Fitting a nanobody to a bacterial DUF192 protein

A leucine on a helix of the target, a bacterial DUF192 domain-containing protein, is the most distinctive residue of this site, because both CDR1 and CDR3 of the starting nanobody rest against it. Beside that helix lie glycine-rich loops and strands that carry phenylalanines and a glutamate. All structures and binding effects here are computed estimates, which only experiment could confirm.

Target sequence: MTLETSWLSWGEAKLSIEVAFSLEDKLQGLSGRPFLPEDQGLLFLFDPPERAGVGMQGVGFPLSVAFLSDAFKILAFHDLMPDDPEVLVAPQPIRAFLEVNQGWFERKGLQVGDHLAFTEQARWIRPPRRMGFV

Starting nanobody, 114 residues: QVQLVESGGGLVQAGGSLRLSCAASGSLFSILTFGWYRQAPGKQRELVAAIDSGGTTEYADSVKGRFTLSRDNAKNTVYLQMNSLKPEDTAVYYCNVQNRVSYWGQGTQVTVSS

Computed backbone of the complex, before any changes:
């Protein structure tokens, strides 16, 4: 299994990411991986946006998750532990969620309301259709 | 997305049996991990049973020996056989895909009368 790589940016900072867009890639996520390098993330991308549920099946290390709006604004942060049986459900439809090592968002000074830039997103997401247009 | 259609709930007397079914859409059934959760009024939702893609099952202590979870890859369906039902098994039962992204059914009511 090979995920496409890309990056997210904010100001002059950036994060190397893998992108999970297909259903199969999203179902797999980081399951079965022994670790995630400190400055890498996995972006789960939804088109259309949806109220995604996130579980920790098969992930053996702590993660932090950010829910991202259609404009890639950070809506919320959540910490997930390996044996947590609960599914975390987004409180509203989201374009994406981003997984990183637990504590990473705090270490980088990211806050709810900050915008991330994903300029390559068009490689996956089709332009939205206008109602009634061909 | 994975759509889940649940069936088999209902009213049964204590000591009785029910079989719940959860049919999953799509071509990815073989890689899915499924769980059954239940939620009684005023209680937190709890995991009852789970089955991974290889058929390995786990059960909550409260149901071990009474409930059996199985999967039929040819029919894209998981089954929860519930035997020796007790009034404390009364709850809404939810089928769930427990992969990194998850999907839920709408739930089916199981009511066990004493």
């Amino acid at each position: 299994m090979t995920l496409e790589t890309s990056w997210l940016s904010w100001g002059e900072a950036k994060l190397s990411i893998e992108v999970a867009f297909s259903l199969e890639d999203k179902l797999q996520g980081l399951s079965g991986r022994p670790f995630l390098p400190e400055d890498q993330g996995l972006l789960f991308l939804f088109d259309p946006p949806e109220r995604a549920g996130v579980g920790m099946q098969g992930v053996g290390f702590p993660l932090s998750v950010a829910f991202l709006s259609d404009a890639f604004k950070i809506l919320a942060f959540h910490d997930l532990m390996p044996d947590d049986p609960e599914v975390l459900v987004a409180p509203q439809p989201i374009r994406a969620f981003l997984e990183v090592n637990q504590g990473w968002f705090e270490r980088k000074g990211l806050q709810v309301g900050d915008h991330l830039a994903f300029t390559e997103q068009a490689r996956w997401i089709r332009p939205p259709r206008r109602m009634g247009f061909v | 997305q994975v759509q889940l259609v649940e069936s088999g709930g209902g009213l049964v007397q204590a000591g009785g049996s029910l079989r719940l079914s959860c049919a999953a859409s799509g071509s990815l059934f073989s890689i899915l991990t499924f769980g059954w959760y239940r939620q009684a009024p005023g209680k937190q939702r709890e995991l009852v049973a789970a089955i991974d893609s290889g058929g390995t099952t786990e059960y909550a202590d409260s149901v071990k020996g009474r409930f059996t979870l199985s999967r039929d890859n040819a029919k894209n369906t998981v089954y929860l056989q519930m035997n020796s039902l007790k009034p404390e098994d009364t709850a809404v039962y939810y089928c769930n895909v427990q992969n990194r992204v998850s999907y839920w059914g709408q739930g089916t009511q199981v009511t066990v009368s004493s």

Numbering runs sequentially along each chain and follows no antibody scheme. The leucine in question is target L27. At the start, binder L32, N99, R100 and V101 all contact it, while binder V2, L28 and Y103 cover the nearby target L23. Binder R100 and S102 also form backbone hydrogen bonds with target G55 and G53, respectively. Each trial makes one substitution in the baseline, meaning the best design so far, and is compared with it.

The first trial, R100V in CDR3, is expected to give a weaker binder. The arginine packs against target Q28, G29, F44 and V59, hydrogen-bonds to the backbone of G55, and forms a salt bridge with E99. Valine is short and has no polar side-chain atoms, so it probably cannot replace these interactions. The variant has no reliable pose, however, so its contacts are unknown.

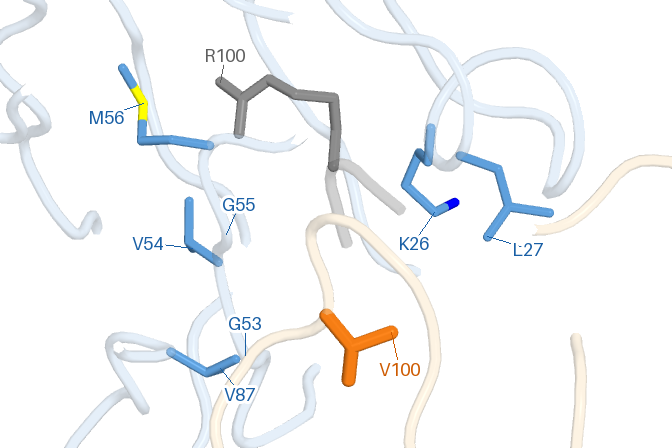
R100V laid onto the earlier pose near target K26, L27 and G55, with the old side chain in gray, the new one in orange and target residues in blue. The close-ups each come from a single predicted structure, whose polar contacts are dashed; the discussion ignores those that don't recur across predictions.

With L32E in CDR1, the nanobody is expected to bind more weakly. The original leucine lies against target L27, a simple pairing of hydrocarbon side chains. The glutamate variant cannot be placed with confidence, but a likely problem is the cost of drawing a charge out of water onto a nonpolar surface.

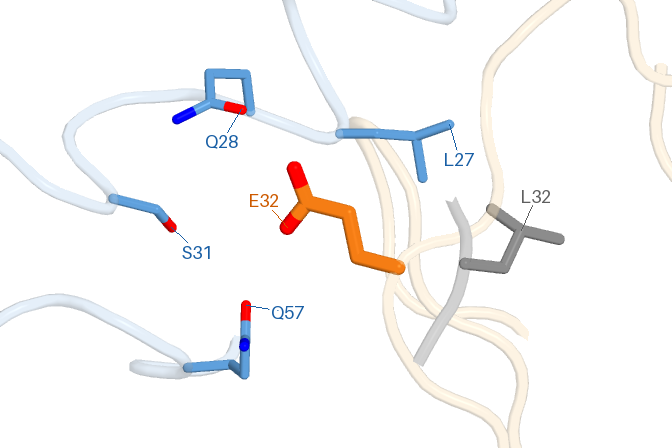
L32E laid onto the earlier pose, with target L27, Q28, S31 and Q57.

V97L, at the base of CDR3, is predicted to make a weaker binder. Binder V97 only grazes target L27, and the leucine variant has an uncertain pose, so the contacts explain little. The extra carbon may disturb the way the loop is seated.

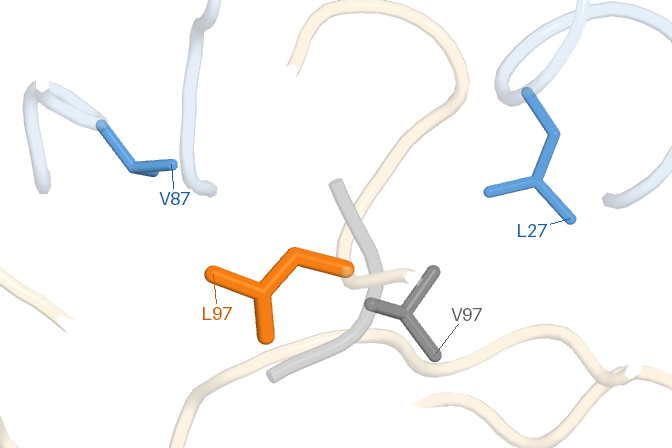
V97L with target L27 and V87.

For L28N in CDR1, the expectation is a weaker binder. Binder L28 covers L23 and E24 on the target helix. Asparagine is similar in size but polar, and presumably makes a poorer partner for target L23. No dependable pose is available to check this.

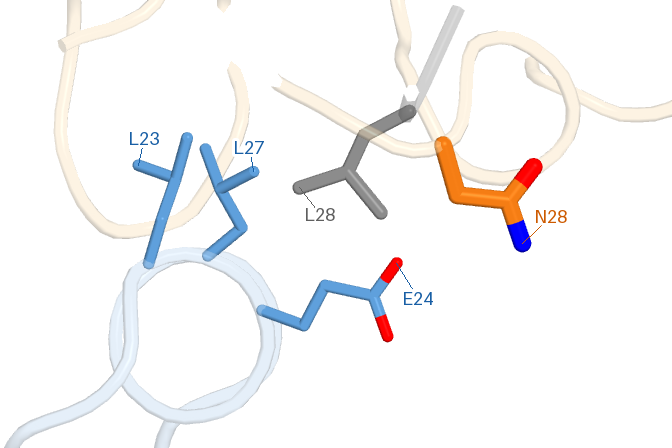
L28N beside target L23, E24 and L27.

N99K in CDR3 is expected to weaken binding. Binder N99 fits against target L27, and lysine would bring a longer chain and a positive charge to that spot. Either could be troublesome, though the variant's placement is too uncertain to say which.

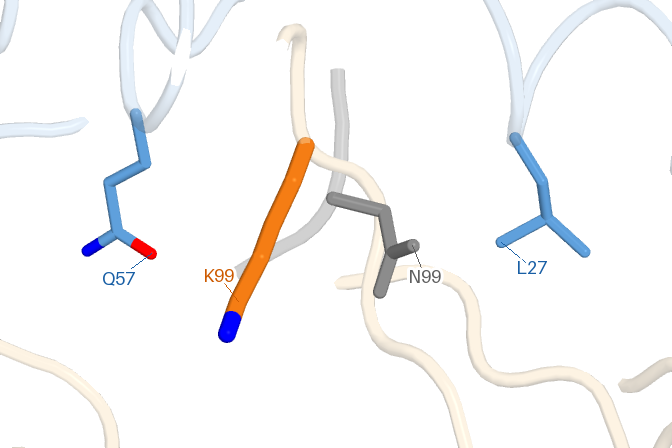
N99K with target L27 and Q57.

At the same position, N99I also yields what is expected to be a weaker binder, again without a trustworthy pose. Isoleucine might seem a natural neighbour for target L27, but hydrophobicity alone is evidently not enough. Since both replacements fare worse, asparagine's compact polar shape or its backbone preferences may suit this part of the loop. The starting design remains the baseline.

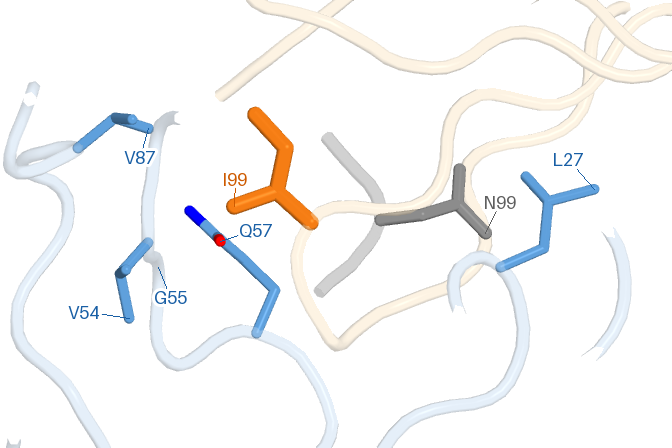
N99I among target L27, V54, G55, Q57 and V87.

T33N in CDR1 is expected to produce a stronger binder. Threonine hardly reaches Q57 on a target loop, whereas asparagine packs against it. The amide extends a little farther from the backbone, which plausibly closes a gap while keeping a polar group beside a polar partner. T33N enters the baseline.

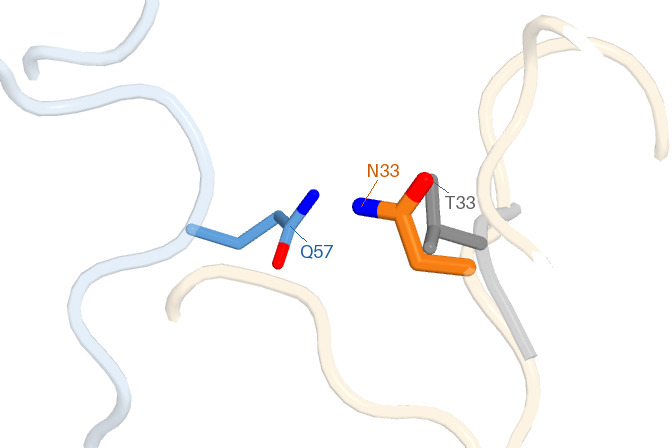
T33N next to target Q57.

Changing that new residue again, N33K, leaves a binder expected to be weaker. The packing against target Q57 fades to a glancing touch. Lysine is longer yet makes less contact, which suggests that fit matters more here than reach. N33 stays.

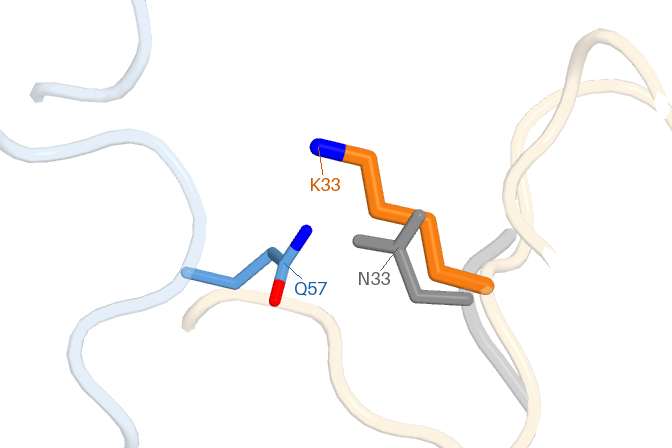
N33K next to target Q57.

From L32M, a stronger binder is expected. Methionine packs against target L27 just as leucine does, so no new partner accounts for the gain. Its flexible, unbranched chain may settle more closely while keeping the nonpolar character that glutamate lacks. The baseline now carries L32M+T33N.

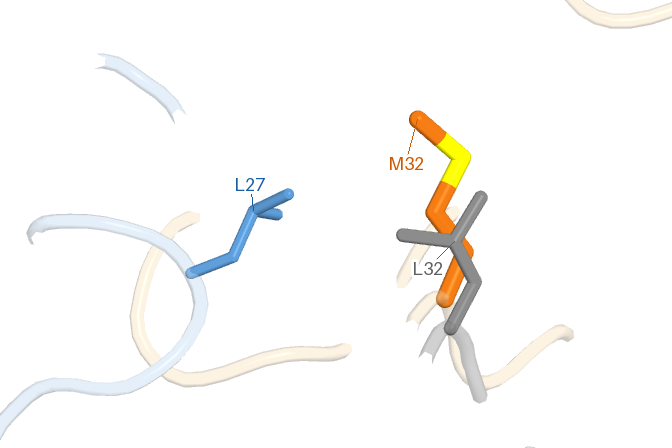
L32M against target L27.

V101T in CDR3 is expected to be a much weaker binder. In this baseline, V101 sits among target K26, L27, F44, F46 and F97, largely hydrocarbon surroundings. Threonine has almost the same shape but trades a methyl group for a hydroxyl. The variant has no reliable pose, and the likely lesson is that a hydroxyl is costly in such an oily recess.

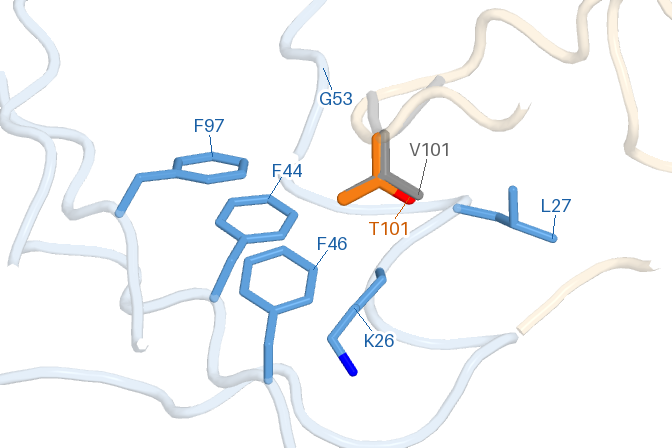
V101T among target K26, L27, F44, F46 and F97.

With I31L in CDR1, predicted binding is about the same. Isoleucine contacts target L27, while leucine leans on E24 of the same helix. One contact appears to compensate for the other, and the baseline keeps I31.

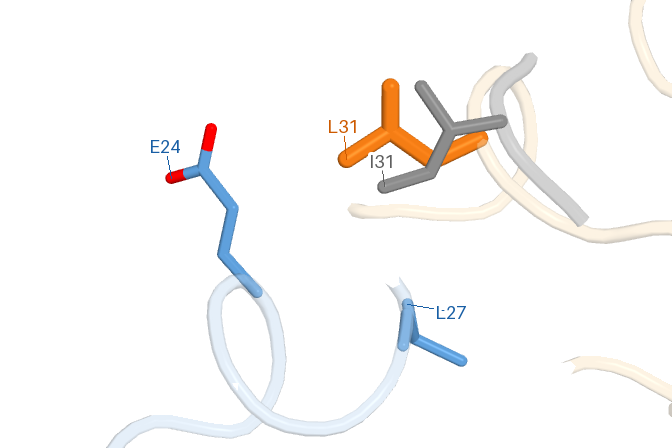
I31L with target E24 and L27.

The R100Q variant is expected to be a much stronger binder. Glutamine keeps arginine's packing against target Q28, G29, F44 and V59, along with the hydrogen bonds to G55. The salt bridge with target E99 becomes a hydrogen bond, a backbone bond to L27 disappears, and a new hydrogen bond reaches the backbone of L30.

The neighbours adjust too. Binder Q98 and V101 gain backbone hydrogen bonds with target Q57 and K26, respectively, and binder S102 now rests on target V54, although V101 loses touch with target F44 and F97. A reasonable inference is that the shorter, neutral side chain satisfies the polar groups of this pocket and lets CDR3 settle against the target backbone. A salt bridge is therefore not automatically the best way to meet a glutamate. The baseline becomes L32M+T33N+R100Q.

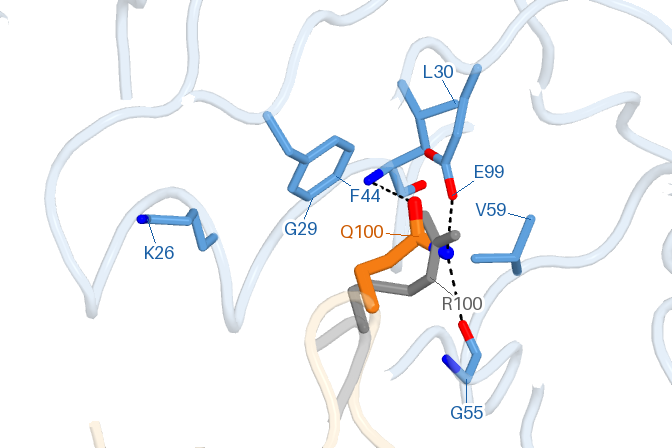
R100Q with target G29, L30, F44, G55, V59 and E99.

A much weaker binder is expected from V97F. The ring brushes target L27 no more than valine does, but the pose shifts, and binder S102 and Y103 lose their packing on target V54 and L23, respectively. Together with V97L, this suggests that extra bulk at the base of CDR3 displaces useful contacts elsewhere.

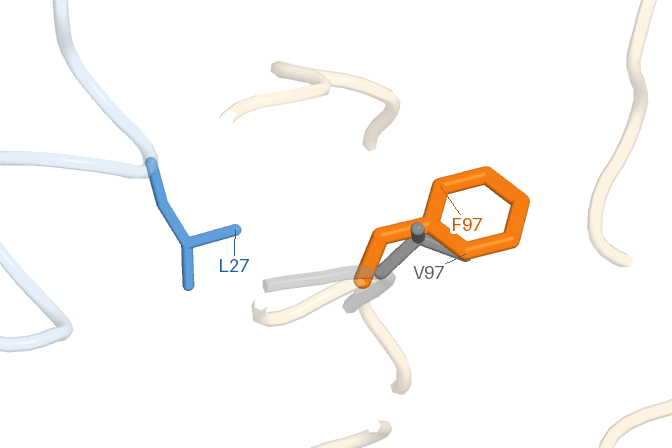
V97F near target L27, with the old binder laid onto the new pose.

Q100G is expected to make the nanobody a weaker binder. Glycine forms backbone hydrogen bonds with target L27 and G55, but gives up the packing in the pocket and the side-chain bonds, including those to target L30 and E99. As with valine here, the probable shortcoming is the lack of a side chain that both fills the space and hydrogen-bonds within it.

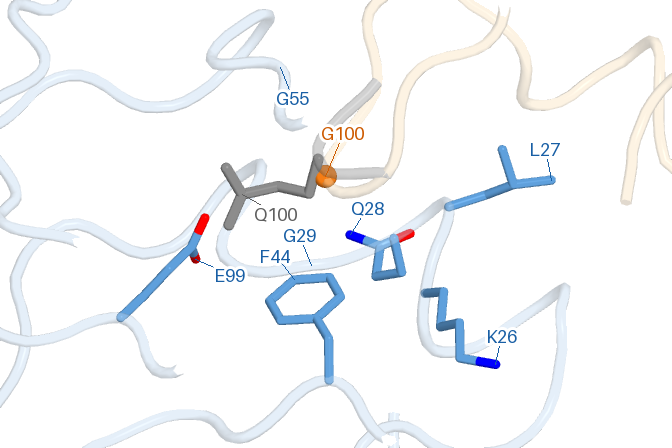
Q100G with target L27, Q28, G29, F44, G55 and E99.

For I31V, the prediction is a much weaker binder. Isoleucine lies on target L27, but the valine variant adopts a different pose, in which this residue packs against target G53, V87 and V89 and forms a backbone hydrogen bond with G53. These contacts belong to another arrangement and do not add to the old interface. Since leucine is tolerated, the position may need a side chain long enough to reach the helix.

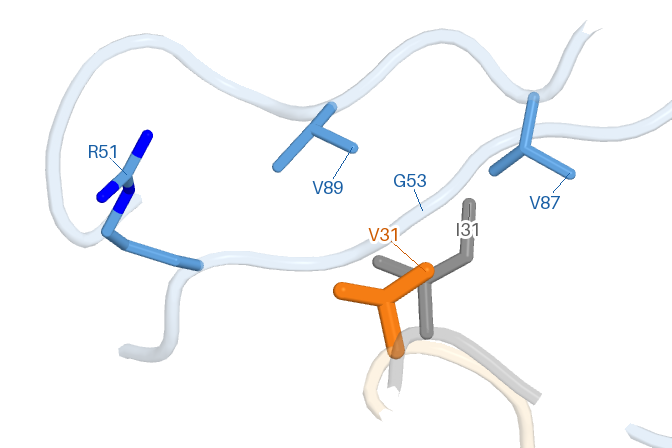
I31V with target G53, V87 and V89, the old binder laid onto the new pose.

The best design overall is L32M+T33N+R100Q. It has a confidently modelled interface and is expected to be a much stronger binder than the starting nanobody.

Final sequence: QVQLVESGGGLVQAGGSLRLSCAASGSLFSIMNFGWYRQAPGKQRELVAAIDSGGTTEYADSVKGRFTLSRDNAKNTVYLQMNSLKPEDTAVYYCNVQNQVSYWGQGTQVTVSS

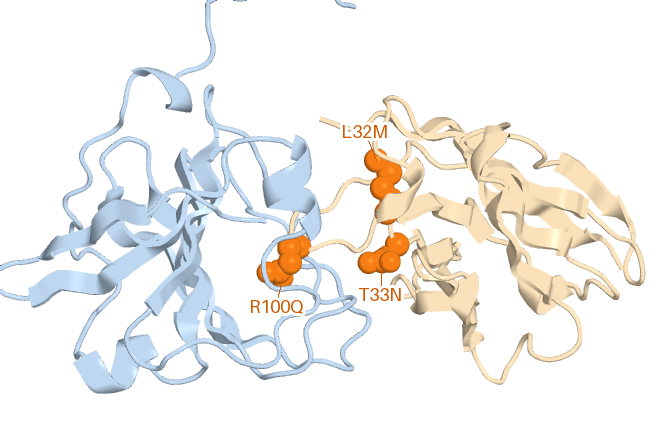
The whole final complex, with the target in pale blue, the binder in pale orange and the side chains that differ from the start as orange spheres.

For this target, the predictions favor nonpolar cover over the helix bearing L23 and L27, supplied by binder L28, M32 and either isoleucine or leucine at position 31. They favor compact amides at binder position 33, beside target Q57, and position 99, beside target L27. CDR3 carries the core of the interface through backbone hydrogen bonds with target K26, G53, G55 and Q57. Within that loop, position 100 does best with a glutamine that reaches target E99 and the backbone of L30 and G55, and position 101 with a nonpolar valine against target K26, L27 and F46.

On the binder, the predictions argue against polar or charged replacements at positions 28, 32 and 101, lysine at 33 or 99, isoleucine at 99, shorter side chains than isoleucine at 31 or glutamine at 100, and added bulk at 97.